The target is Protein GF415_03890 from Archaea, possibly just one domain of it.

Target sequence: MKLKKEEGQDLIKAAREAINYYFEHREIPSLLKGVDLDKYQEPRGVFVTLKLSGQLRGCIGVPLPMFPLGKAVVKSAIGAAFEDYRFPPLSKEEFEEAEIEVSVLSVPEKIEVSSESEYPERIKIGRDGLIVKYGGQTGLLLPQVPVEEGWGTREYLEQLCLKAGLPKDAWKRPGAVIEAFQAQIFEERK

Starting minibinder sequence: RDYLEEFKEEGKSLFKEVKRRYKDGEELLDEFREIFQRFADNNDDEDYLFEFEVYFFQLQRLLRQ

Computed backbone of the complex, before any changes:
């Protein structure tokens, strides 16, 4: 992962400033006072997570590296606060107590194997997020998920398939594509 | 690698599945239809592309639960 700790804190600051701007203006800011977004022009996948007292309050992002990282953080932060369908829009009171997490994703890379039996050995729990693609279906799991669930690599692959709406064994089938990526997670105030 | 073209094809496939599972008039389906149409009409606009990607993953989350 390529970002320094200071850059991760910049992105967290950008997320917080973006949400505050939206409270005041009901617009997505193009410029921030506290962070120079031009420093973060490289296209990257990113997720912004809001937590209240350690509990999920919103999580929105874009996993594919199609947008400049800085702009994607700003938009994802506002999305996590106000447009996550699982939650009502964030209140100002909640915002004052919320903690922000920014997860910056690497560009996904296909796991090249000679046989499907090689996948479990090519995947590392705690390091790798995964994408499965098969039959027009896609699923994604972030690298922390199998750690939090206590899964080994085979169960990780099975759950990834289920996430995509596929049978548990779809990762073994000809034509299945498994991609790996890594996340660098930055937390506000740790 | 052309992530935009790949994403457009996945979106079309997802939209067909939504139409098979849900009846016309459900608010979420109508919202998805409108967002997809704006994306199709404005696929060179980063703001619409971003909104579509965010909505796409939220809808996938709903459909696969």
């Amino acid at each position: 992962m390529k970002l320094k700790k200071e850059e991760g804190q910049d992105l967290i600051k950008a997320a917080r400033e973006a949400i505050n701007y939206y409270f005041e203006h009901r617009e997505i800011p193009s410029l921030l006072k506290g962070v120079d977004l031009d420093k973060y022009q490289e296209p990257r996948g990113v997720f912004v997570t809001l937590k209240l007292s350690g509990q999920l309050r919103g999580c929105i992002g874009v996993p594919l590296p199609m947008f400049p990282l800085g702009k994607a953080v700003v938009k994802s932060a506002i999305g996590a606060a106000f447009e996550d369908y699982r939650f009502p829009p964030l209140s100002k009171e909640e915002f004052e107590e919320a903690e922000i997490e920014v997860s910056v994703l690497s560009v996904p890379e296909k796991i090249e194997v000679s046989s499907e039996s090689e996948y479990p050995e090519r995947i590392k729990i705690g390091r790798d997020g995964l994408i499965v693609k098969y039959g027009g279906q896609t699923g994604l799991l972030l690298p922390q998920v199998p750690v939090e669930e206590g899964w080994g690599t085979r169960e990780y692959l099975e759950q990834l398939c289920l996430k995509a709406g596929l049978p548990k064994d779809a990762w073994k089938r000809p034509g299945a594509v498994i991609e790996a990526f890594q996340a660098q997670i930055f937390e506000e105030r740790k | 690698r052309d992530y935009l073209e790949e994403f457009k094809e996945e979106g079309k496939s997802l939209f067909k599945e939504v139409k098979r599972r849900y009846k016309d008039g459900e608010e979420l389906l109508d919202e998805f239809r409108e967002i997809f149409q704006r994306f199709a009409d404005n696929n060179d606009d980063e703001d619409y592309l971003f909104e579509f990607e965010v909505y796409f993953f939220q809808l996938q989350r709903l459909l696969r639960q």

The structures and outcomes described here all come from a computational model and have not been verified by measurement.

Q: The binder's R1 sits in a loop at the start of the chain, forming a salt bridge with the target's E179 while lying close to the like-charged K133. Should I prioritize R1E when choosing which binders to make?

A: No, deprioritize it; predicted binding falls. The model cannot place this mutant on the target with confidence, so there are no new contacts to read. Reversing the charge could suit K133, but it may also turn the attraction to E179 into repulsion. The starting design remains the baseline.

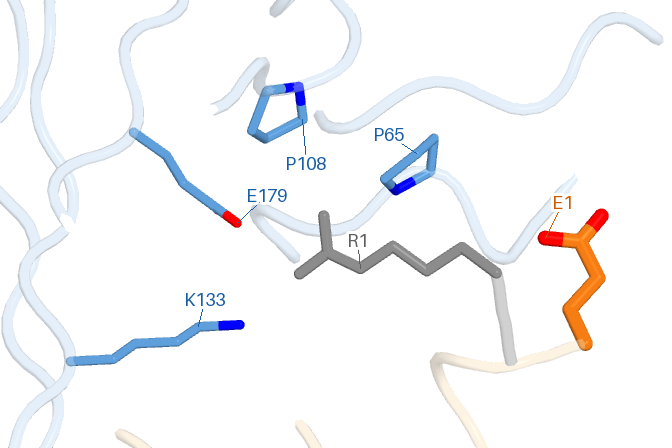
R1E laid onto the earlier pose near target K133 and E179, with the old side chain in gray, the new one in orange and target residues in blue. Each close-up shows one of several predicted models, with close polar atoms joined by dashes; the description keeps to bonds found in a majority of the models.

Q: The binder's F7, in helix 1, only grazes the target's L64, and its E46, in helix 3, forms a salt bridge with the target's K71. Would F7A together with E46T hurt in the model?

A: Yes, the pair is predicted to hurt, and again no reliable pose emerges. Removing a large hydrophobic ring could weaken the binder's own core, while threonine gives up a charge pair and favors helices less than glutamate does. Either could be responsible, and neither replacement is kept.

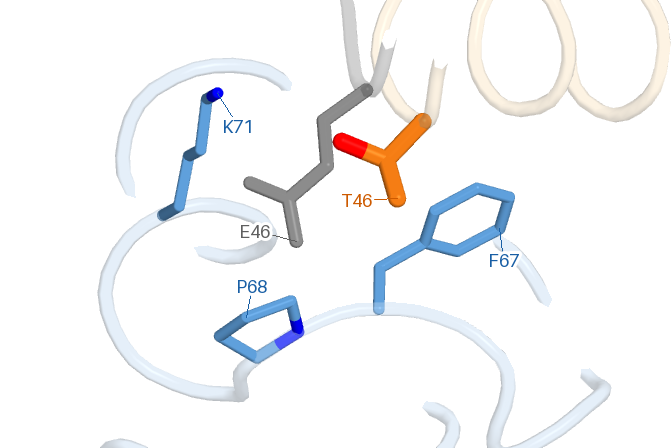
E46T beside target F67, P68 and K71.

Q: The binder's A40, in helix 2, has no lasting contact with the target, while V54, in helix 3, rests against the target's I60. Is combining A40K and V54S expected to help or hurt?

A: It helps predicted binding, and this mutant becomes the baseline. K40 stays clear of the target, and S54 just brushes its I60, G61 and V62. The binder's E53 gains contact with target L64, while its R61 loses a salt bridge to target D84. A smaller residue at 54 may let helix 3 settle closer, though the credit cannot be divided between the replacements.

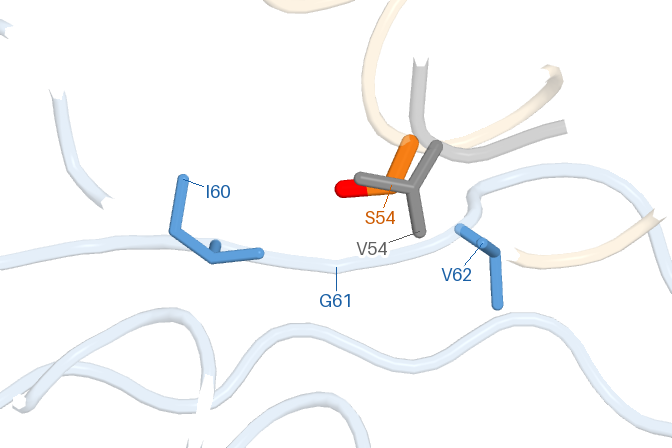
V54S next to target I60, G61 and V62.

Q: In this baseline, D47 on binder helix 3 makes a salt bridge with the target's K75. Is D47E bad news for predicted binding?

A: No, it's neutral news, with about the same computed result. E47 makes the same salt bridge, which suggests that the flexible lysine can meet an acid of either length. The baseline keeps D47.

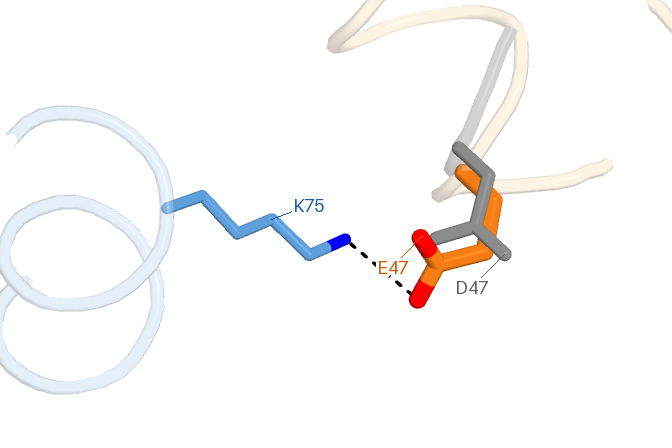
D47E beside target K75.

Q: The binder's L49, also in helix 3, lies against M66 and F67 in a target loop. Does L49A deserve priority?

A: Yes, prioritize it; predicted binding rises. A49 still touches F67 but no longer reaches M66. Since losing a contact does not itself explain a gain, one possibility is that leucine crowds this loop, while alanine fits more easily and supports the helix well. L49A joins the baseline.

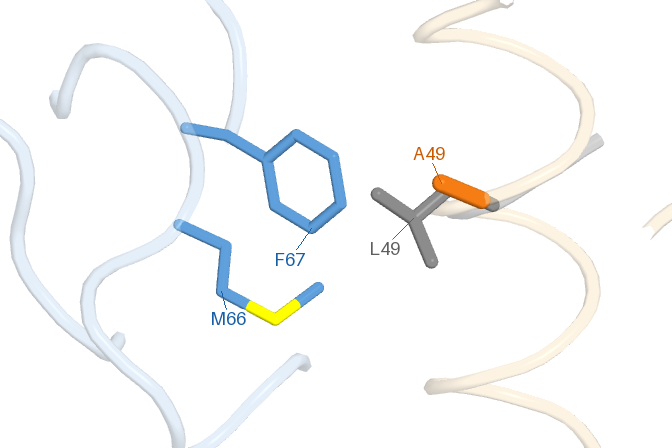
L49A facing target M66 and F67.

Q: On binder helix 1, E6 forms a salt bridge with the target's K133, and E9 lightly touches the target's G136. Would E6D plus E9S hurt how the binder is expected to stick?

A: Yes, it's predicted to hurt. D6 keeps the salt bridge and adds a backbone hydrogen bond with target T138, and S9 hydrogen-bonds to the backbone of G136. Elsewhere, binder R61 gains a bond to the backbone of target C59.

However, binder E10 loses its salt bridge to K133, F56 leaves T138, and R64 loses its bond to the backbone of target A164. The new bonds may not repay those losses, and both replacements are dropped.

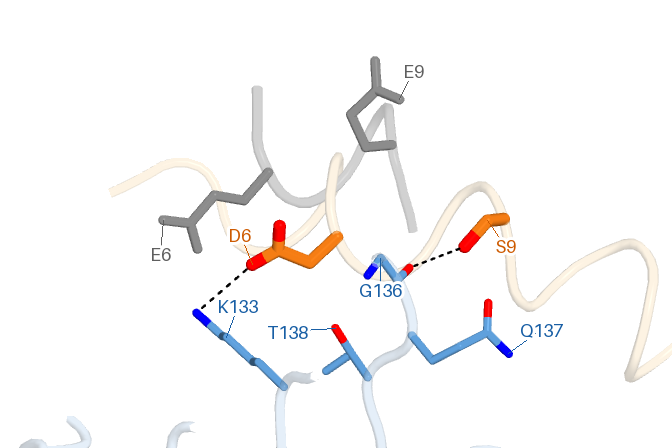
E6D and E9S near target K133, G136 and T138.

Q: The binder's S13, further along helix 1, hydrogen-bonds to the backbone of the target's G136. Does S13E help or hurt the prediction?

A: It hurts modelled binding. E13 merely skims G136, and the hydrogen bond is gone. Serine's short hydroxyl can donate a bond to a backbone carbonyl, which a charged glutamate cannot, so a small polar residue probably suits this spot better. S13 stays.

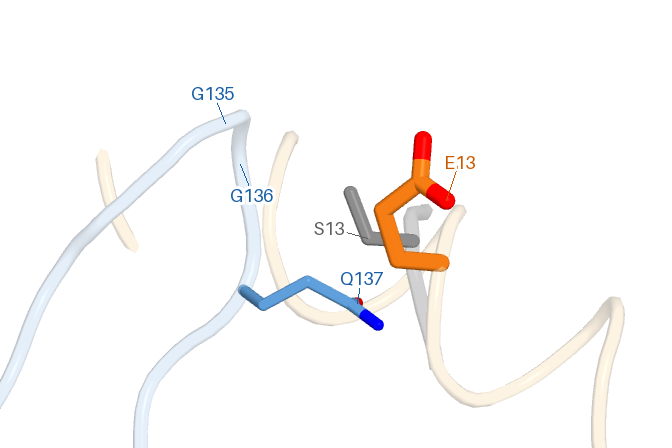
S13E alongside target G135, G136 and Q137.

Q: On binder helix 3, E46 touches the target's F67 and pairs with its K71, while F57 sits against the target's P63. Is E46W with F57M bad news in the model?

A: Yes, predicted binding suffers badly. W46 lies against F67, K71 and K75 but cannot form a salt bridge, and M57 still touches P63. Binder F7 gains target M66, but the binder's E10, E53 and F56 lose their links to the target's K133, L64 and T138, respectively.

A bulky ring in place of a charge could unsettle the interface, as could a flexible chain in place of a rigid ring. This mutant cannot separate the two, and the baseline stands.

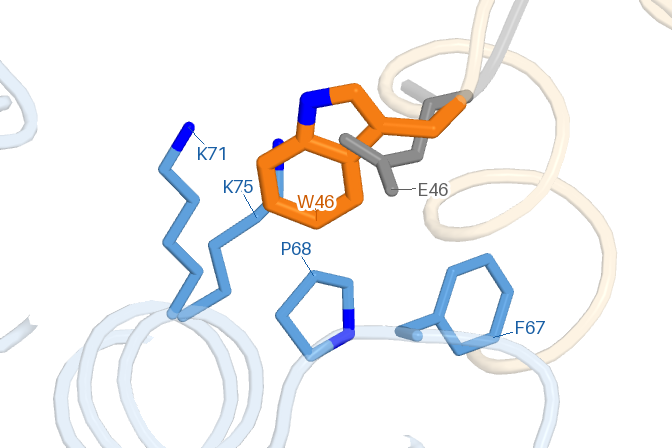
E46W among target F67, K71 and K75.

Q: The binder's E10, in helix 1, pairs with target K133 and touches T138. Its Q58, in helix 3, rests on target I60 and Y85 and hydrogen-bonds to the backbone of E83 and Y85. Should E10Q with Q58W go high on the list to make?

A: No, move it down; computed binding falls. Q10 keeps T138 but loses the salt bridge. W58 keeps I60 and Y85 and trades the backbone bonds for a hydrogen bond to target D84. Binder F57 gains target L140, but R61 parts from target R86 and R64 from target A164.

Tryptophan may be too large for this edge, or the lost charge at 10 may go uncompensated. Neither replacement carries forward.

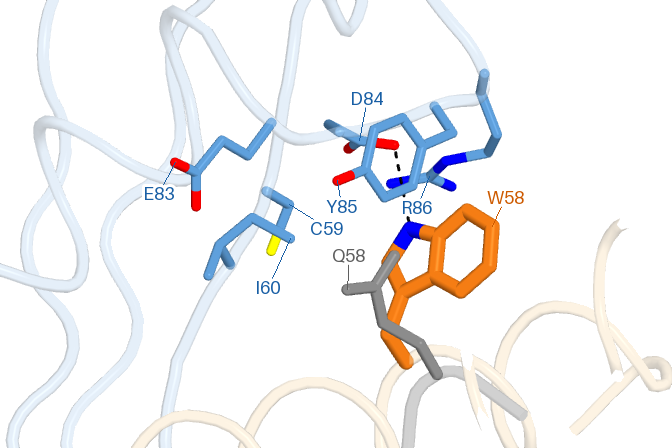
Q58W near target I60, E83, D84 and Y85.

Q: Binder E10 still contacts target K133 and T138. In helix 3, binder E53 lies along target V62, P63, L64 and M66 and hydrogen-bonds to the backbone of L64. Would E10M together with E53S harm predicted binding?

A: No, it should help, actually, and the model shifts the pose. M10 gives up the salt bridge and nestles among target L64, I131, T138 and L140. S53 touches V62 and hydrogen-bonds to the backbone of target G61.

Binder F7 now reaches target P63 and M66, and E6 moves near the like-charged target E179. The binder's Y3, F56 and Q58 let go of the target's M66, T138 and I60, respectively. The likely gain comes from taking two acids off a largely hydrophobic surface and filling part of it with methionine. Both replacements enter the baseline, with their shares of the gain unknown.

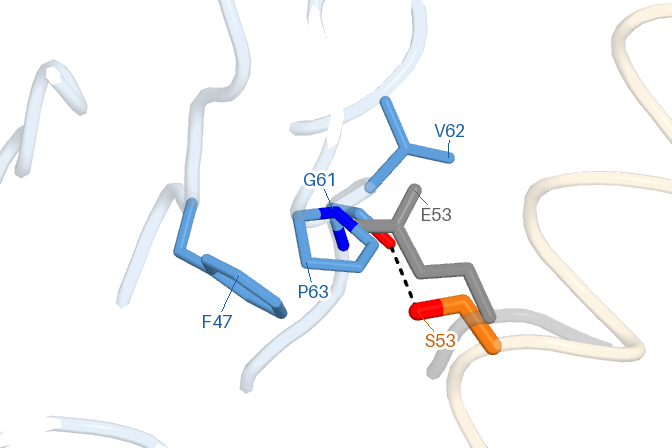
E53S near target G61, V62 and P63, with the old binder laid onto the new pose.

Q: G25 sits in a binder loop and makes no consistent contact with the target. Is G25A predicted to help or hurt?

A: It helps, according to the model, although A25 does not engage the target either. Binder E17 gains target G165, while S13 loses a bond to the backbone of target A164, F50 leaves target I60, and R64 leaves target W151. These changes do not explain the gain, though alanine might stiffen the loop. G25A is carried forward.

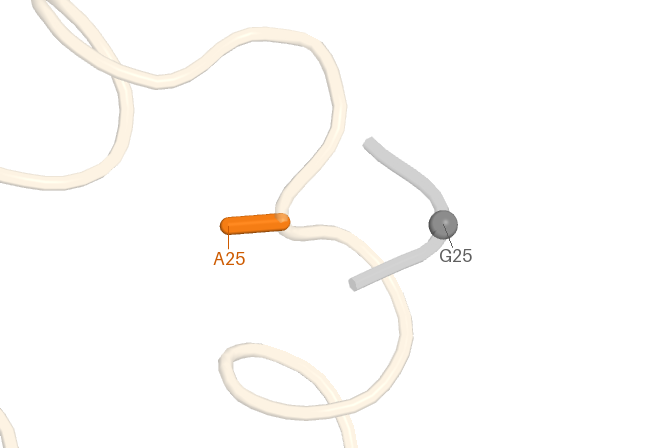
G25A with the old binder laid onto the new pose and no target residue close enough to draw.

Q: In the present baseline, binder E6 bridges to target K133 while sitting near the like-charged E179. Is E6D on its own bad news for modelled binding?

A: No, the prediction is about unchanged. D6 keeps the salt bridge and is no longer close to E179, and binder Y3 picks up target P108. Either acid seems to serve, so E6 stays. This hints that E9S caused the earlier pair's setback, though the pose has shifted since then.

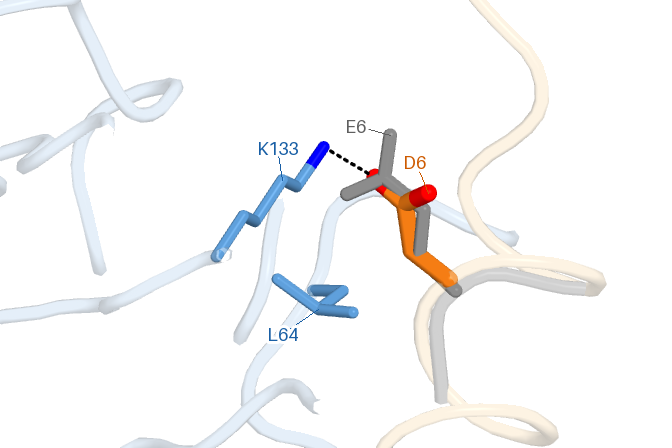
E6D beside target L64 and K133.

Q: Binder F57 now nestles among target F47, P63, L140 and L142, and E6 still pairs with K133. Should I prioritize E6D combined with F57S?

A: No, put it well down the list; predicted binding falls sharply. D6 holds its salt bridge, but S57 only grazes F47. Binder E9 gains a hydrogen bond to target T138, while F50 loses target G61 and S76, and Q60 loses target L141.

Because E6D alone is neutral on this same baseline, F57S is the likely cause. Serine appears to leave a hydrophobic pocket unfilled. The baseline is unchanged.

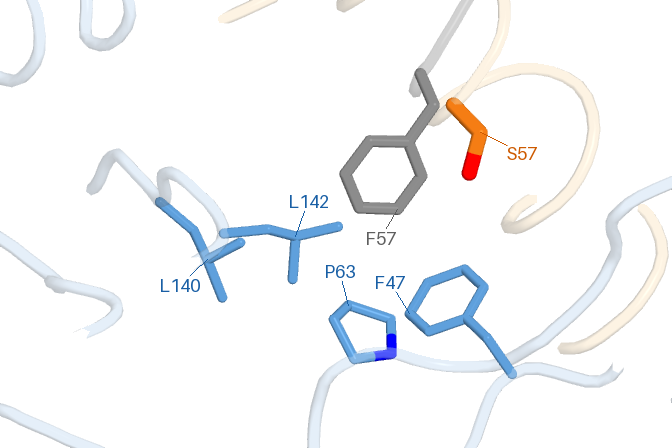
F57S among target F47, P63, L140 and L142.

Q: Binder S13 now hydrogen-bonds to the backbone of target T138 and touches A164, while F57 occupies its pocket. Would S13E plus F57S hurt in the model?

A: Yes, it's predicted to hurt a great deal. E13 keeps A164 and bonds to target Q137 instead, while S57 loses the pocket contacts and bonds to the backbone of target G61. Binder Q58 regains its bonds to the E83 and Y85 backbone, and Y3 reaches target P108. However, the binder's M10, E17 and F50 lose the target's I131, G165 and G61, respectively.

The new hydrogen bonds apparently cannot replace a buried ring. S13E, unfavorable earlier, may add to the loss, and both replacements are discarded.

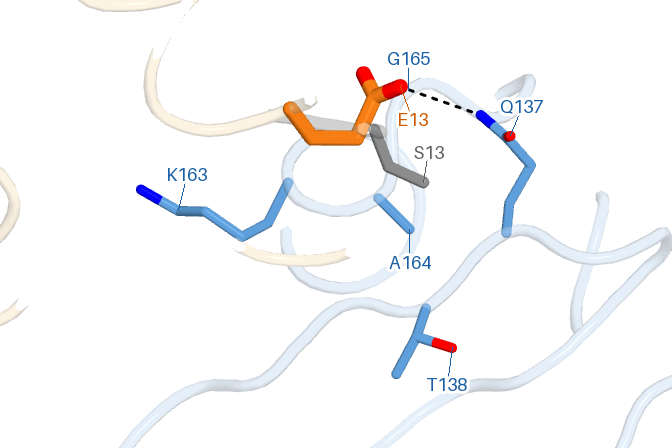
S13E near target Q137, T138 and A164.

Q: The binder's R38, in helix 2, has no regular contact with the target. Is R38K expected to help or hurt?

A: It helps predicted binding and is kept. K38 also stays off the interface, and the only contact gained is between binder R61 and target R86. That offers no clear explanation for the improvement.

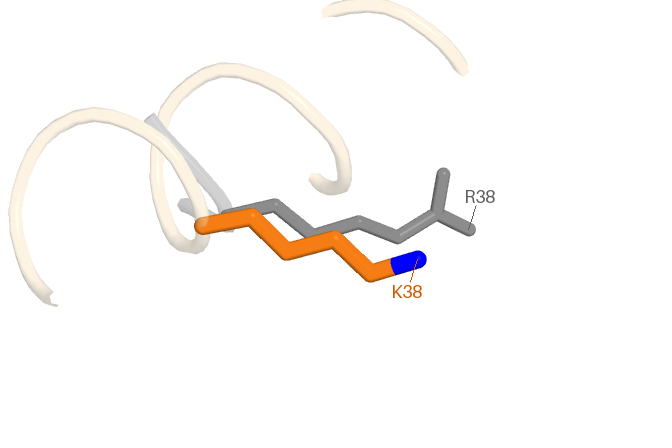
R38K, with no target residue close enough to draw.

This last mutant is the best design overall, with a confidently modelled interface and far better predicted binding than the start. It carries E10M, G25A, R38K, A40K, L49A, E53S and V54S.

Final sequence: RDYLEEFKEMGKSLFKEVKRRYKDAEELLDEFREIFQKFKDNNDDEDYAFEFSSYFFQLQRLLRQ

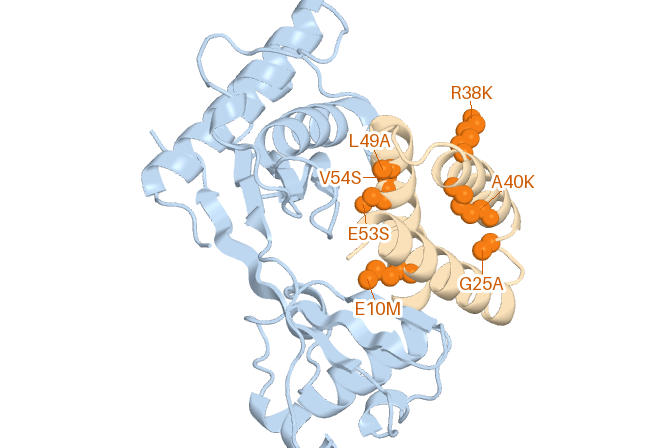
The final complex, with the target in pale blue, the binder in pale orange and side chains that differ from the start as orange spheres.

The predictions favor a hydrophobic center built from binder helices 1 and 3. F57 has the strongest support, filling the pocket formed by target F47, P63, L140 and L142. Binder M10 covers target L64, I131 and L140, while Y3 and F7 line the P63 to M66 loop. Binder F50, never replaced, spans target V62, F67, A72 and K75. Small residues seem to suit the binder positions nearby: alanine at 49 and, on evidence from paired replacements, serine at 53 and 54.

Around the rim, the model favors serine at binder position 13 and accepts either acid at 6 and 47, facing target K133 and K75. Binder R1 pairs with target E179, and R64 with target E148 and E149. The predictions argue against serine at 57, glutamate at 1 or 13 and, less certainly, tryptophan at 46 or 58. Extra hydrogen bonds appear to be a poor trade for the hydrophobic center.